# Shaping a minibinder for archaeal ribonuclease P protein component 1

A tryptophan ends the chain of archaeal ribonuclease P protein component 1, the target here, offering a broad ring just beyond a positively charged stretch.

Target sequence: MISEKNIVQHELIGLEVEVLECTDASKKGLQGTVIDETQSTLILSDTKGESKRIPKAECTFRFSLKGDKIYVLGTLLVGRSADRTKKRLKKW

Starting 67-residue minibinder: GKAFLVIVRSKDDDDDDYDDALTYDELKELIEQGEDDEDDREIIKFLKIVLENIDENSYVLGIYVVQ

This is the structural model for those sequences.
């Protein structure tokens, strides 16, 4: 079960996402559903049905999950879910 | 680099209060307090992006960093 506590450790496929900031300014504001990921990128299907490849480490993301918004600096998402299960979060 | 995550819930019709949540104004104040701290520069930059993208009725349920 995906929750706000463990979203980083789970597969992102199927989540609604928006790119809030990116080093490539043409990516800012893109939104859609995550349809695939690689170690370094997210693949989203935008509102027009086009696939977009988004570099994880260069962007800031907002995911929507069960009425919550989860803001993630994309460096947190580098790697596939198996690689991310080792990450530990602590409250700041 | 550094990595961060923030969980936000906007507008809530439930009766329950969010005991440990930060309001919009509390997040803003937290950012202002941290702007002079060299060690927190990256998280403050990230939190400014969050503040720009939530409304004033939002609650910050948690701010997390990777160890």
């Amino acid at each position: 079960m995906i929750s706000e506590k463990n979203i980083v450790q789970h597969e992102l496929i199927g989540l609604e996402v928006e790119v809030l900031e990116c080093t490539d300014a043409s990516k800012k504001g893109l939104q859609g559903t995550v349809i695939d990921e690689t170690q370094s990128t997210l693949i989203l299907s935008d509102t027009k049905g086009e696939s977009k490849r988004i570099p994880k480490a260069e962007c800031t993301f907002r995911f929507s999950l069960k009425g919550d918004k989860i803001y993630v600096l994309g460096t947190l998402l580098v790697g596939r879910s198996a690689d991310r299960t080792k990450k530990r979060l602590k409250k700041w | 680099g550094k990595a961060f995550l923030v969980i936000v819930r906007s507008k809530d019709d439930d009766d329950d209060d969010y005991d440990d949540a930060l309001t919009y104004d509390e997040l803003k104040e937290l950012i202002e307090q941290g702007e002079d701290d060299e060690d927190d520069r990256e998280i403050i930059k990230f939190l400014k992006i969050v503040l720009e993208n939530i409304d004033e009725n939002s609650y910050v349920l948690g701010i997390y960093v990777v160890q």

All structures and binding effects described here are predicted by computation, and none has been measured.

The binder's first strand pairs with the target strand around Tyr71, and its second with the tail ending in target Trp92. Below, residues are the binder's unless marked as the target's. The starting design is the first lead.

## Glutamine in place of Tyr64, threonine in place of Val65

Can the second strand turn more polar where Tyr64 touches target Leu89, Lys90 and Lys91, and Val65 meets target Lys90 and Trp92?

Predicted binding hardly changes, and the current lead stays. Gln64 loses target Lys91 and Thr65 loses target Trp92, but backbone pairing survives, which may explain the tolerance.

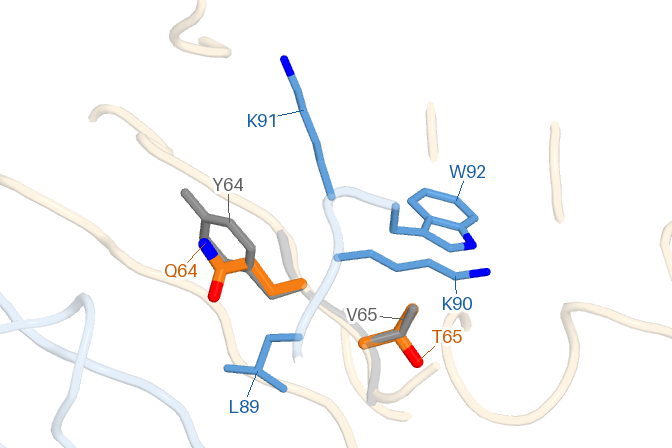
Mutations to Gln64 and Thr65 by target Leu89 through Trp92, with old side chains gray, new ones orange and target residues blue. Only one of the repeated predictions is pictured each time, with dashes for its possible hydrogen bonds; a bond that most other predictions lack is treated as absent in the text.

## Glycine in place of Ala3, methionine in place of Leu5

What follows from reshaping the first strand, where both residues touch target Leu76 and Leu5 also meets target Ile70 and Val72?

A predicted gain makes this mutant the current lead. Gly3 only grazes the target, while Met5 spans target Ile70 and Leu89. Methionine's longer reach may help, though neither mutation is tested alone.

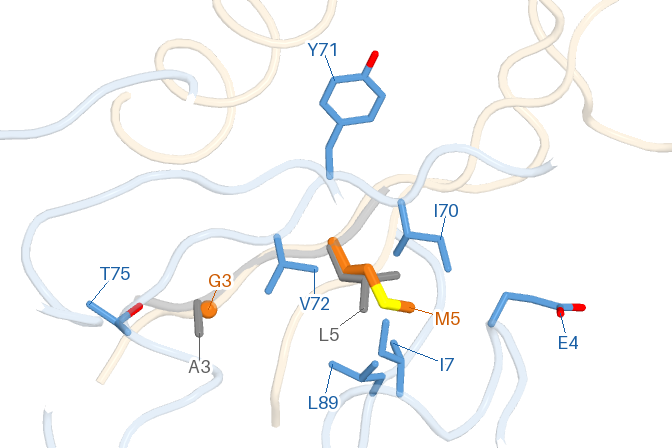
Mutations to Gly3 and Met5 near target Ile70, Thr75 and Leu89.

## Glutamate in place of Asp19, isoleucine in place of Leu47

Loop residue Asp19 has no lasting partner, and Leu47, on the second helix, touches target Trp92. Do such conservative mutations register?

They do, as a predicted loss. Ile47 keeps the tryptophan and Glu19 stays free, but Ile49 loses target Leu20 and Asn53 stops resting against target Tyr71. Isoleucine's branching near the backbone may disturb the helix.

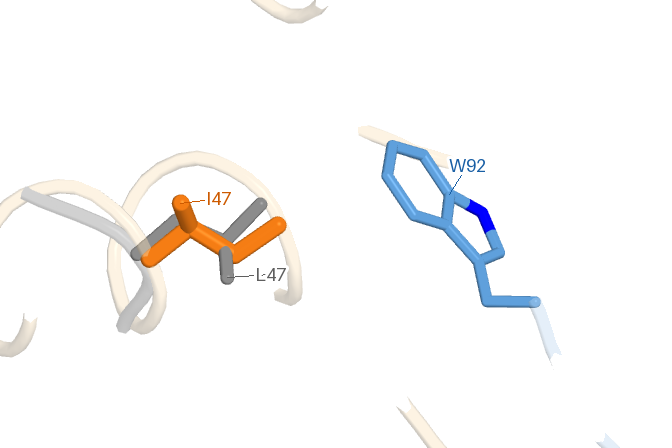
The mutation to Ile47 beside target Trp92.

## Lysine in place of Arg9, isoleucine in place of Leu30

How do close substitutes fare where Arg9, on the first strand, forms a salt bridge with target Asp68 and Leu30, on the first helix, touches target Trp92?

The prediction is about level, so neither is kept. Both contacts persist, probably because charge and hydrophobic character are preserved.

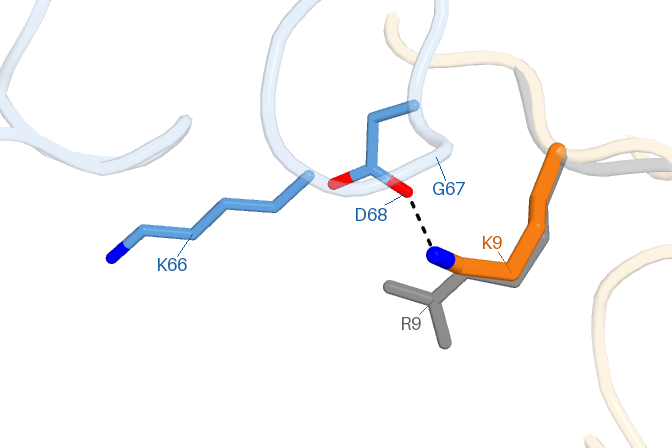
The mutation to Lys9 beside target Asp68.

## Leucine in place of Arg9, alanine in place of Asp40

What if two charges go, one paired with target Asp68 and the other, on loop residue Asp40, just brushing target Trp92?

A loss is predicted. Leu9 scarcely reaches the aspartate, and Ala40 has no stable contact. The missing salt bridge is a likely cause.

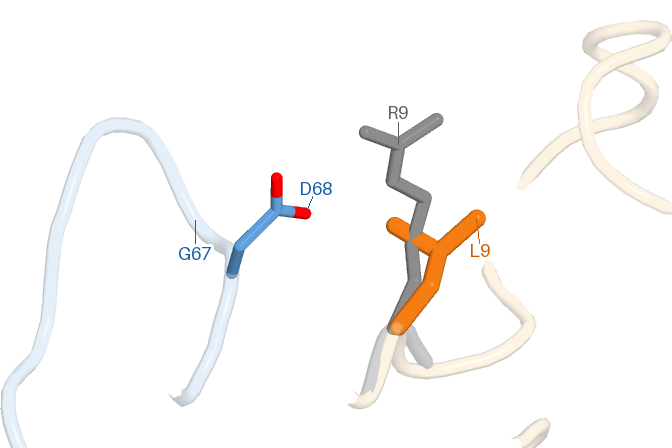
The mutation to Leu9 near target Gly67 and Asp68.

## Leucine in place of Ile63, glutamate in place of Tyr64

Ile63 holds target Trp92 through backbone and side chain, while Tyr64 lies along target Leu89 to Lys91. How does this strand pairing respond?

The mutant suffers a large predicted loss. Leu63 keeps its contacts, but Glu64 touches only target Leu89, and Gln67 loses its backbone bond to target Arg88. An acid might seem suited to nearby lysines, yet no salt bridge forms. Since glutamine was tolerated at 64, the charge or the new shape at 63 may be responsible.

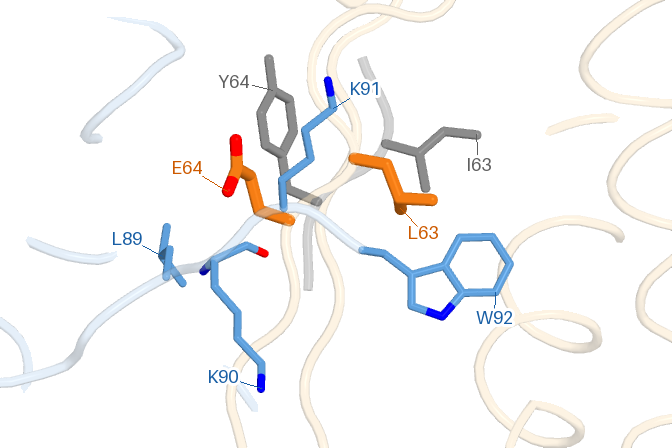
Mutations to Leu63 and Glu64 along target Leu89 through Trp92.

## Valine in place of Ile7, phenylalanine in place of Ile63

What comes of shrinking the first-strand residue against target Glu4 and Asp68 while enlarging the one against target Trp92?

The predicted loss is large. Both new residues keep those partners, although Leu47 loses target Trp92 and Tyr64 loses target Lys90. The contacts hardly explain so much, but two poor results suggest that position 63 prefers isoleucine.

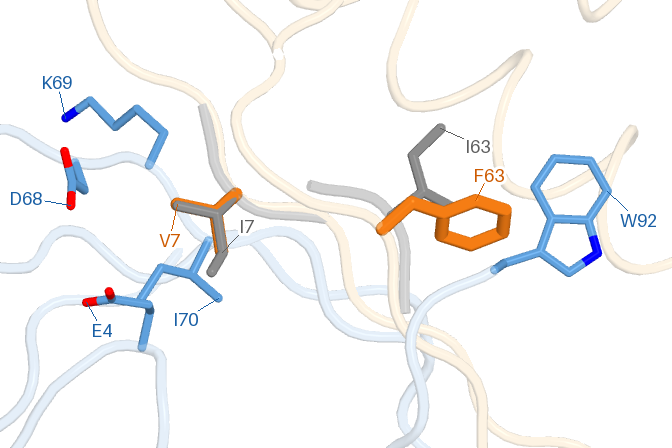
Mutations to Val7 and Phe63 with target Glu4, Asp68 and Trp92.

## Methionine in place of Val6, aspartate in place of Val8

These valines pair with the backbone of target Tyr71 and Lys69, respectively, and Val8 also leans on that tyrosine. Can other side chains serve?

Together they bring a predicted loss. Both touch target Tyr71, and Asp8 hydrogen-bonds to it, but Asn53 loses its hold there. Aspartate, a poor strand former, may cost more than its bond returns.

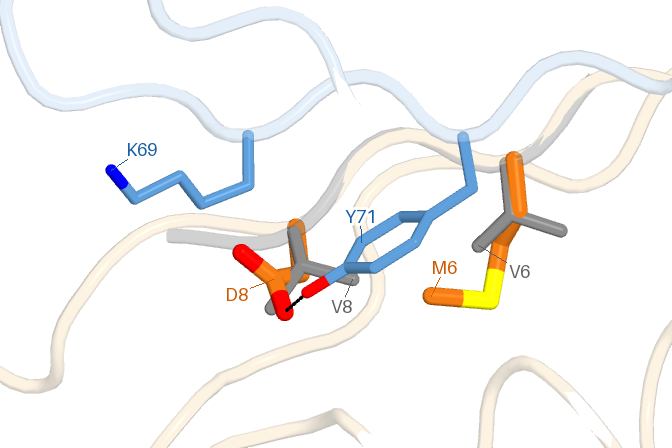
Mutations to Met6 and Asp8 by target Lys69 and Tyr71.

## Proline in place of both Lys2 and Ala21

What does proline do in two loops, where Lys2 makes a backbone hydrogen bond to target Thr75 and Ala21 has no regular contact?

The pair yields a predicted gain and joins the current lead. Pro2 keeps the bond and adds contact with target Leu73. Pro21 stays off the target, but nearby Tyr18 now hydrogen-bonds to target Glu4. Stiffer loops may favor the bound shape.

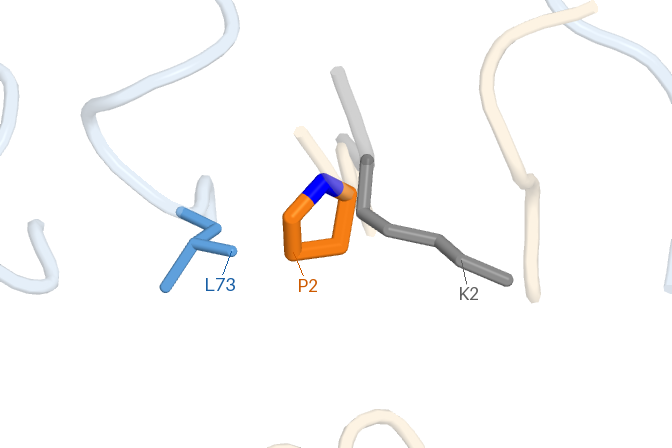
The mutation to Pro2 beside target Leu73.

## Glutamine in place of Met5, methionine in place of Val6

Met5 lies against target Ile70 and Leu89, next to Val6's backbone bond with target Tyr71. Does this stretch welcome an amide and extra length?

The result is a predicted loss. Met6 keeps the pairing, while Gln5 bonds to the backbone of target Lys5 and Ile7 but leaves target Leu89. Tyr18 also loses target Glu4. The new polar bonds may not repay the lost packing.

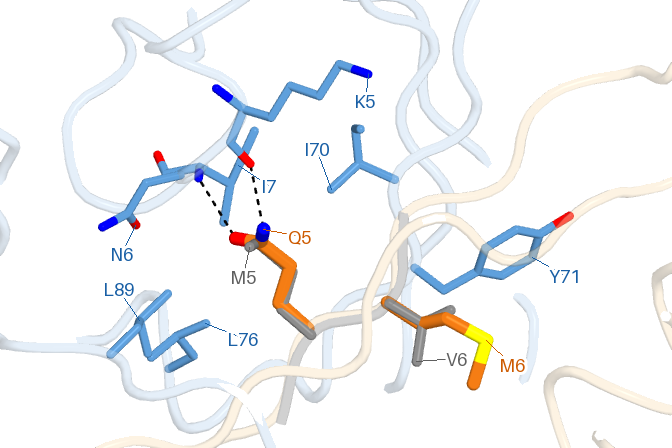
Mutations to Gln5 and Met6 among target Lys5, Ile7, Ile70 and Tyr71.

## Leucine in place of Phe4, tryptophan in place of Phe46

Phe4 pairs with target Leu73, and Phe46, on the second helix, covers target Thr60 and Tyr71 through Leu73. What if one shrinks and the other grows?

Predicted binding falls. Leu4 keeps its contacts, but Trp46 loses target Tyr71 and Val72, and Ile54 also leaves that tyrosine. The bigger ring may shift the helix.

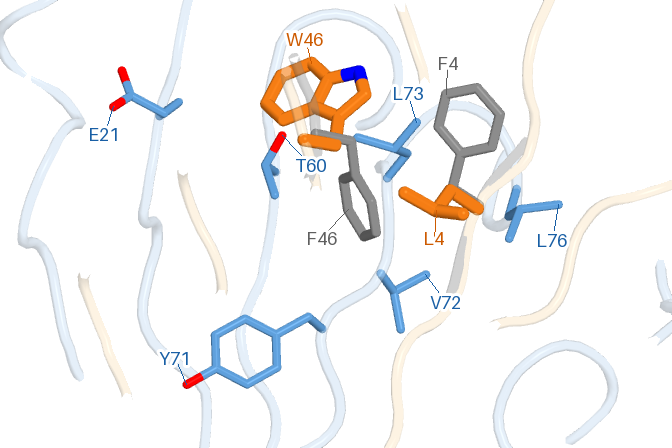
Mutations to Leu4 and Trp46 near target Thr60, Tyr71 and Leu73.

## Leucine in place of Ile43, glutamate in place of Lys45

On the second helix, Ile43 touches target Trp92 and Lys45 has no settled partner. Do a new shape and a reversed charge matter?

Neither gain nor loss is evident in the prediction, and the current lead stands. Leu43 still meets the tryptophan, perhaps enough even though Leu47 lets go, and Glu45 remains uninvolved.

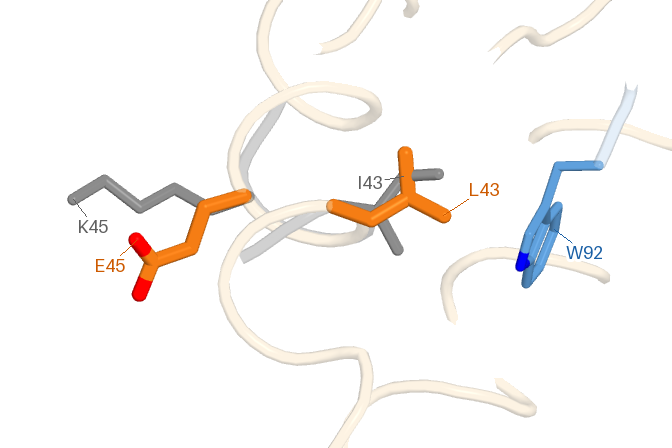
Mutations to Leu43 and Glu45 with target Trp92.

## Tyrosine in place of Gly3, isoleucine in place of Val50

Is there room for more bulk where Gly3 skims target Thr75 and Leu76 and Val50, on the second helix, meets target Tyr71?

A predicted loss suggests not at both. Tyr3 settles against its two neighbors and Ile50 keeps target Tyr71, but that tyrosine loses Asn53's hydrogen bond and Ile54's contact, possibly through crowding.

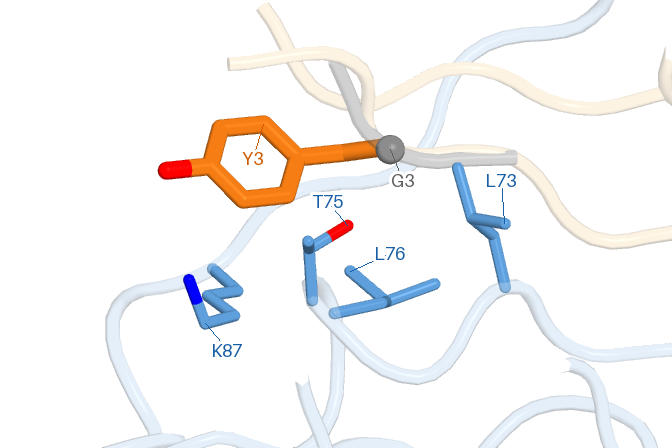
The mutation to Tyr3 near target Thr75 and Leu76.

## Methionine in place of Arg9, glycine in place of Gln67

How does the binder manage without the charge facing target Asp68 and the terminal side chain touching target Arg88 and Lys90?

It shows a predicted loss. Met9 makes only glancing contact, and Gly67 retains just the backbone bond to target Arg88. The salt bridge again seems valuable, though lost terminal packing may contribute.

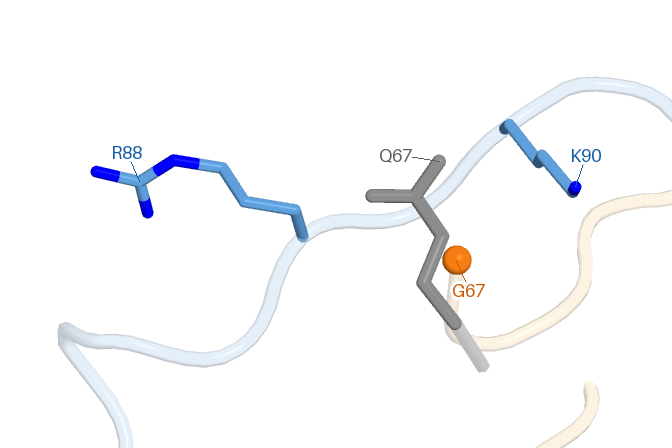
The mutation to Gly67 by target Arg88 and Lys90.

## Leucine in place of both Val50 and Val65

What does an extra carbon bring to Val50, against target Tyr71, and to Val65, against target Lys90 and Trp92?

The prediction is a loss. The aromatic contacts and backbone pairing remain, but Leu65 and Gln67 no longer press against target Lys90, and Ile49 leaves target Thr60. Leucine may fit one or both sites less neatly.

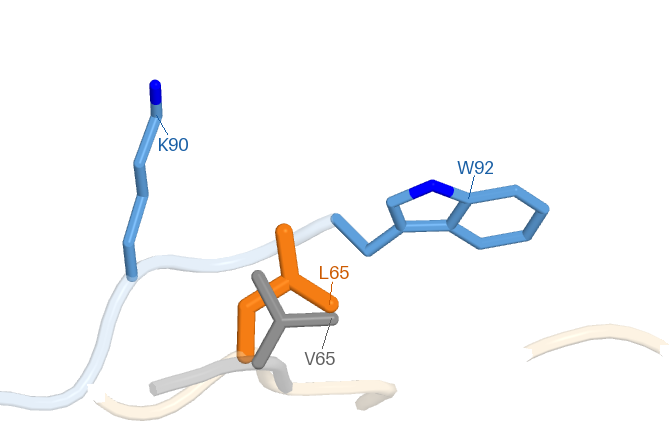
The mutation to Leu65 by target Lys90 and Trp92.

## Lysine in place of Arg9, arginine in place of Val50

What if the charge facing target Asp68 is conserved while the valine on target Tyr71 becomes long and positive?

A large loss is predicted, with no reliable bound arrangement from which to read contacts. Lys9 was tolerated earlier, so suspicion falls on Arg50, probably too bulky and charged for this spot.

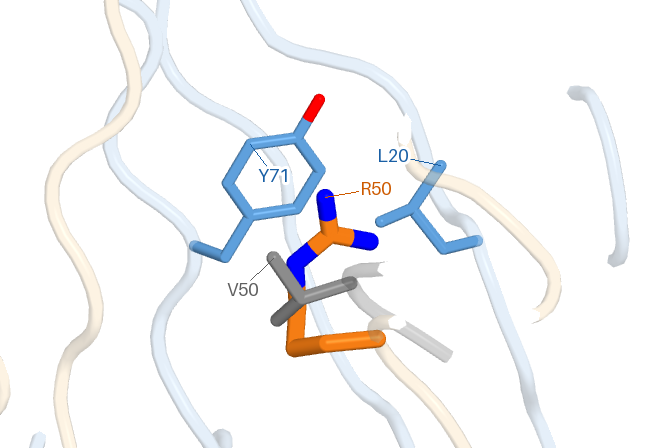
The mutation to Arg50 near target Leu20 and Tyr71.

## The resulting design

The best design carries glycine in place of Ala3, methionine in place of Leu5, and proline in place of Lys2 and Ala21. It shows a large predicted gain over the start, with a confidently modelled interface.

Final sequence: GPGFMVIVRSKDDDDDDYDDPLTYDELKELIEQGEDDEDDREIIKFLKIVLENIDENSYVLGIYVVQ

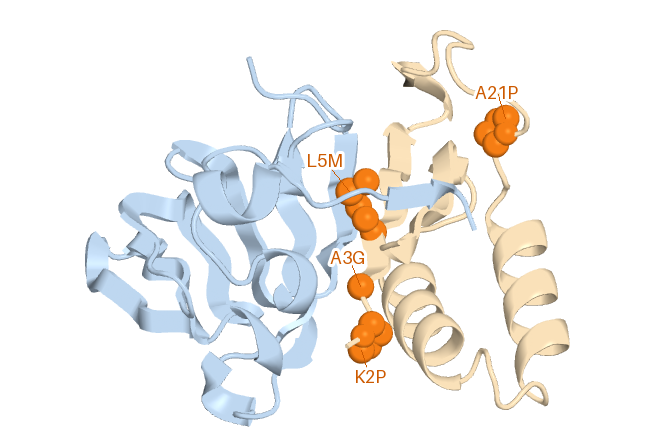
The whole complex, with the target pale blue, the binder pale orange and mutated side chains as orange spheres.

## What does this target want from a binder?

The predictions favor two paired strands: positions 4, 6 and 8 along target Leu73, Tyr71 and Lys69, and positions 63, 65 and 67 along target Trp92, Lys90 and Arg88. Hydrophobic side chains surround the two target rings, with Val8, Phe46, compact Val50 and Ile54 at the tyrosine, and Leu30, Ile43, Leu47, Ile63 and Val65 at the tryptophan.

They also favor a positive charge at 9, flexible methionine at 5 together with glycine at 3, and the two loop prolines. Because mutations came in pairs, individual warnings are tentative, but the predictions argue against extra bulk at 46 or 50, replacing Ile63, acids at 8 or 64, and trading nonpolar packing at 5 for hydrogen bonds.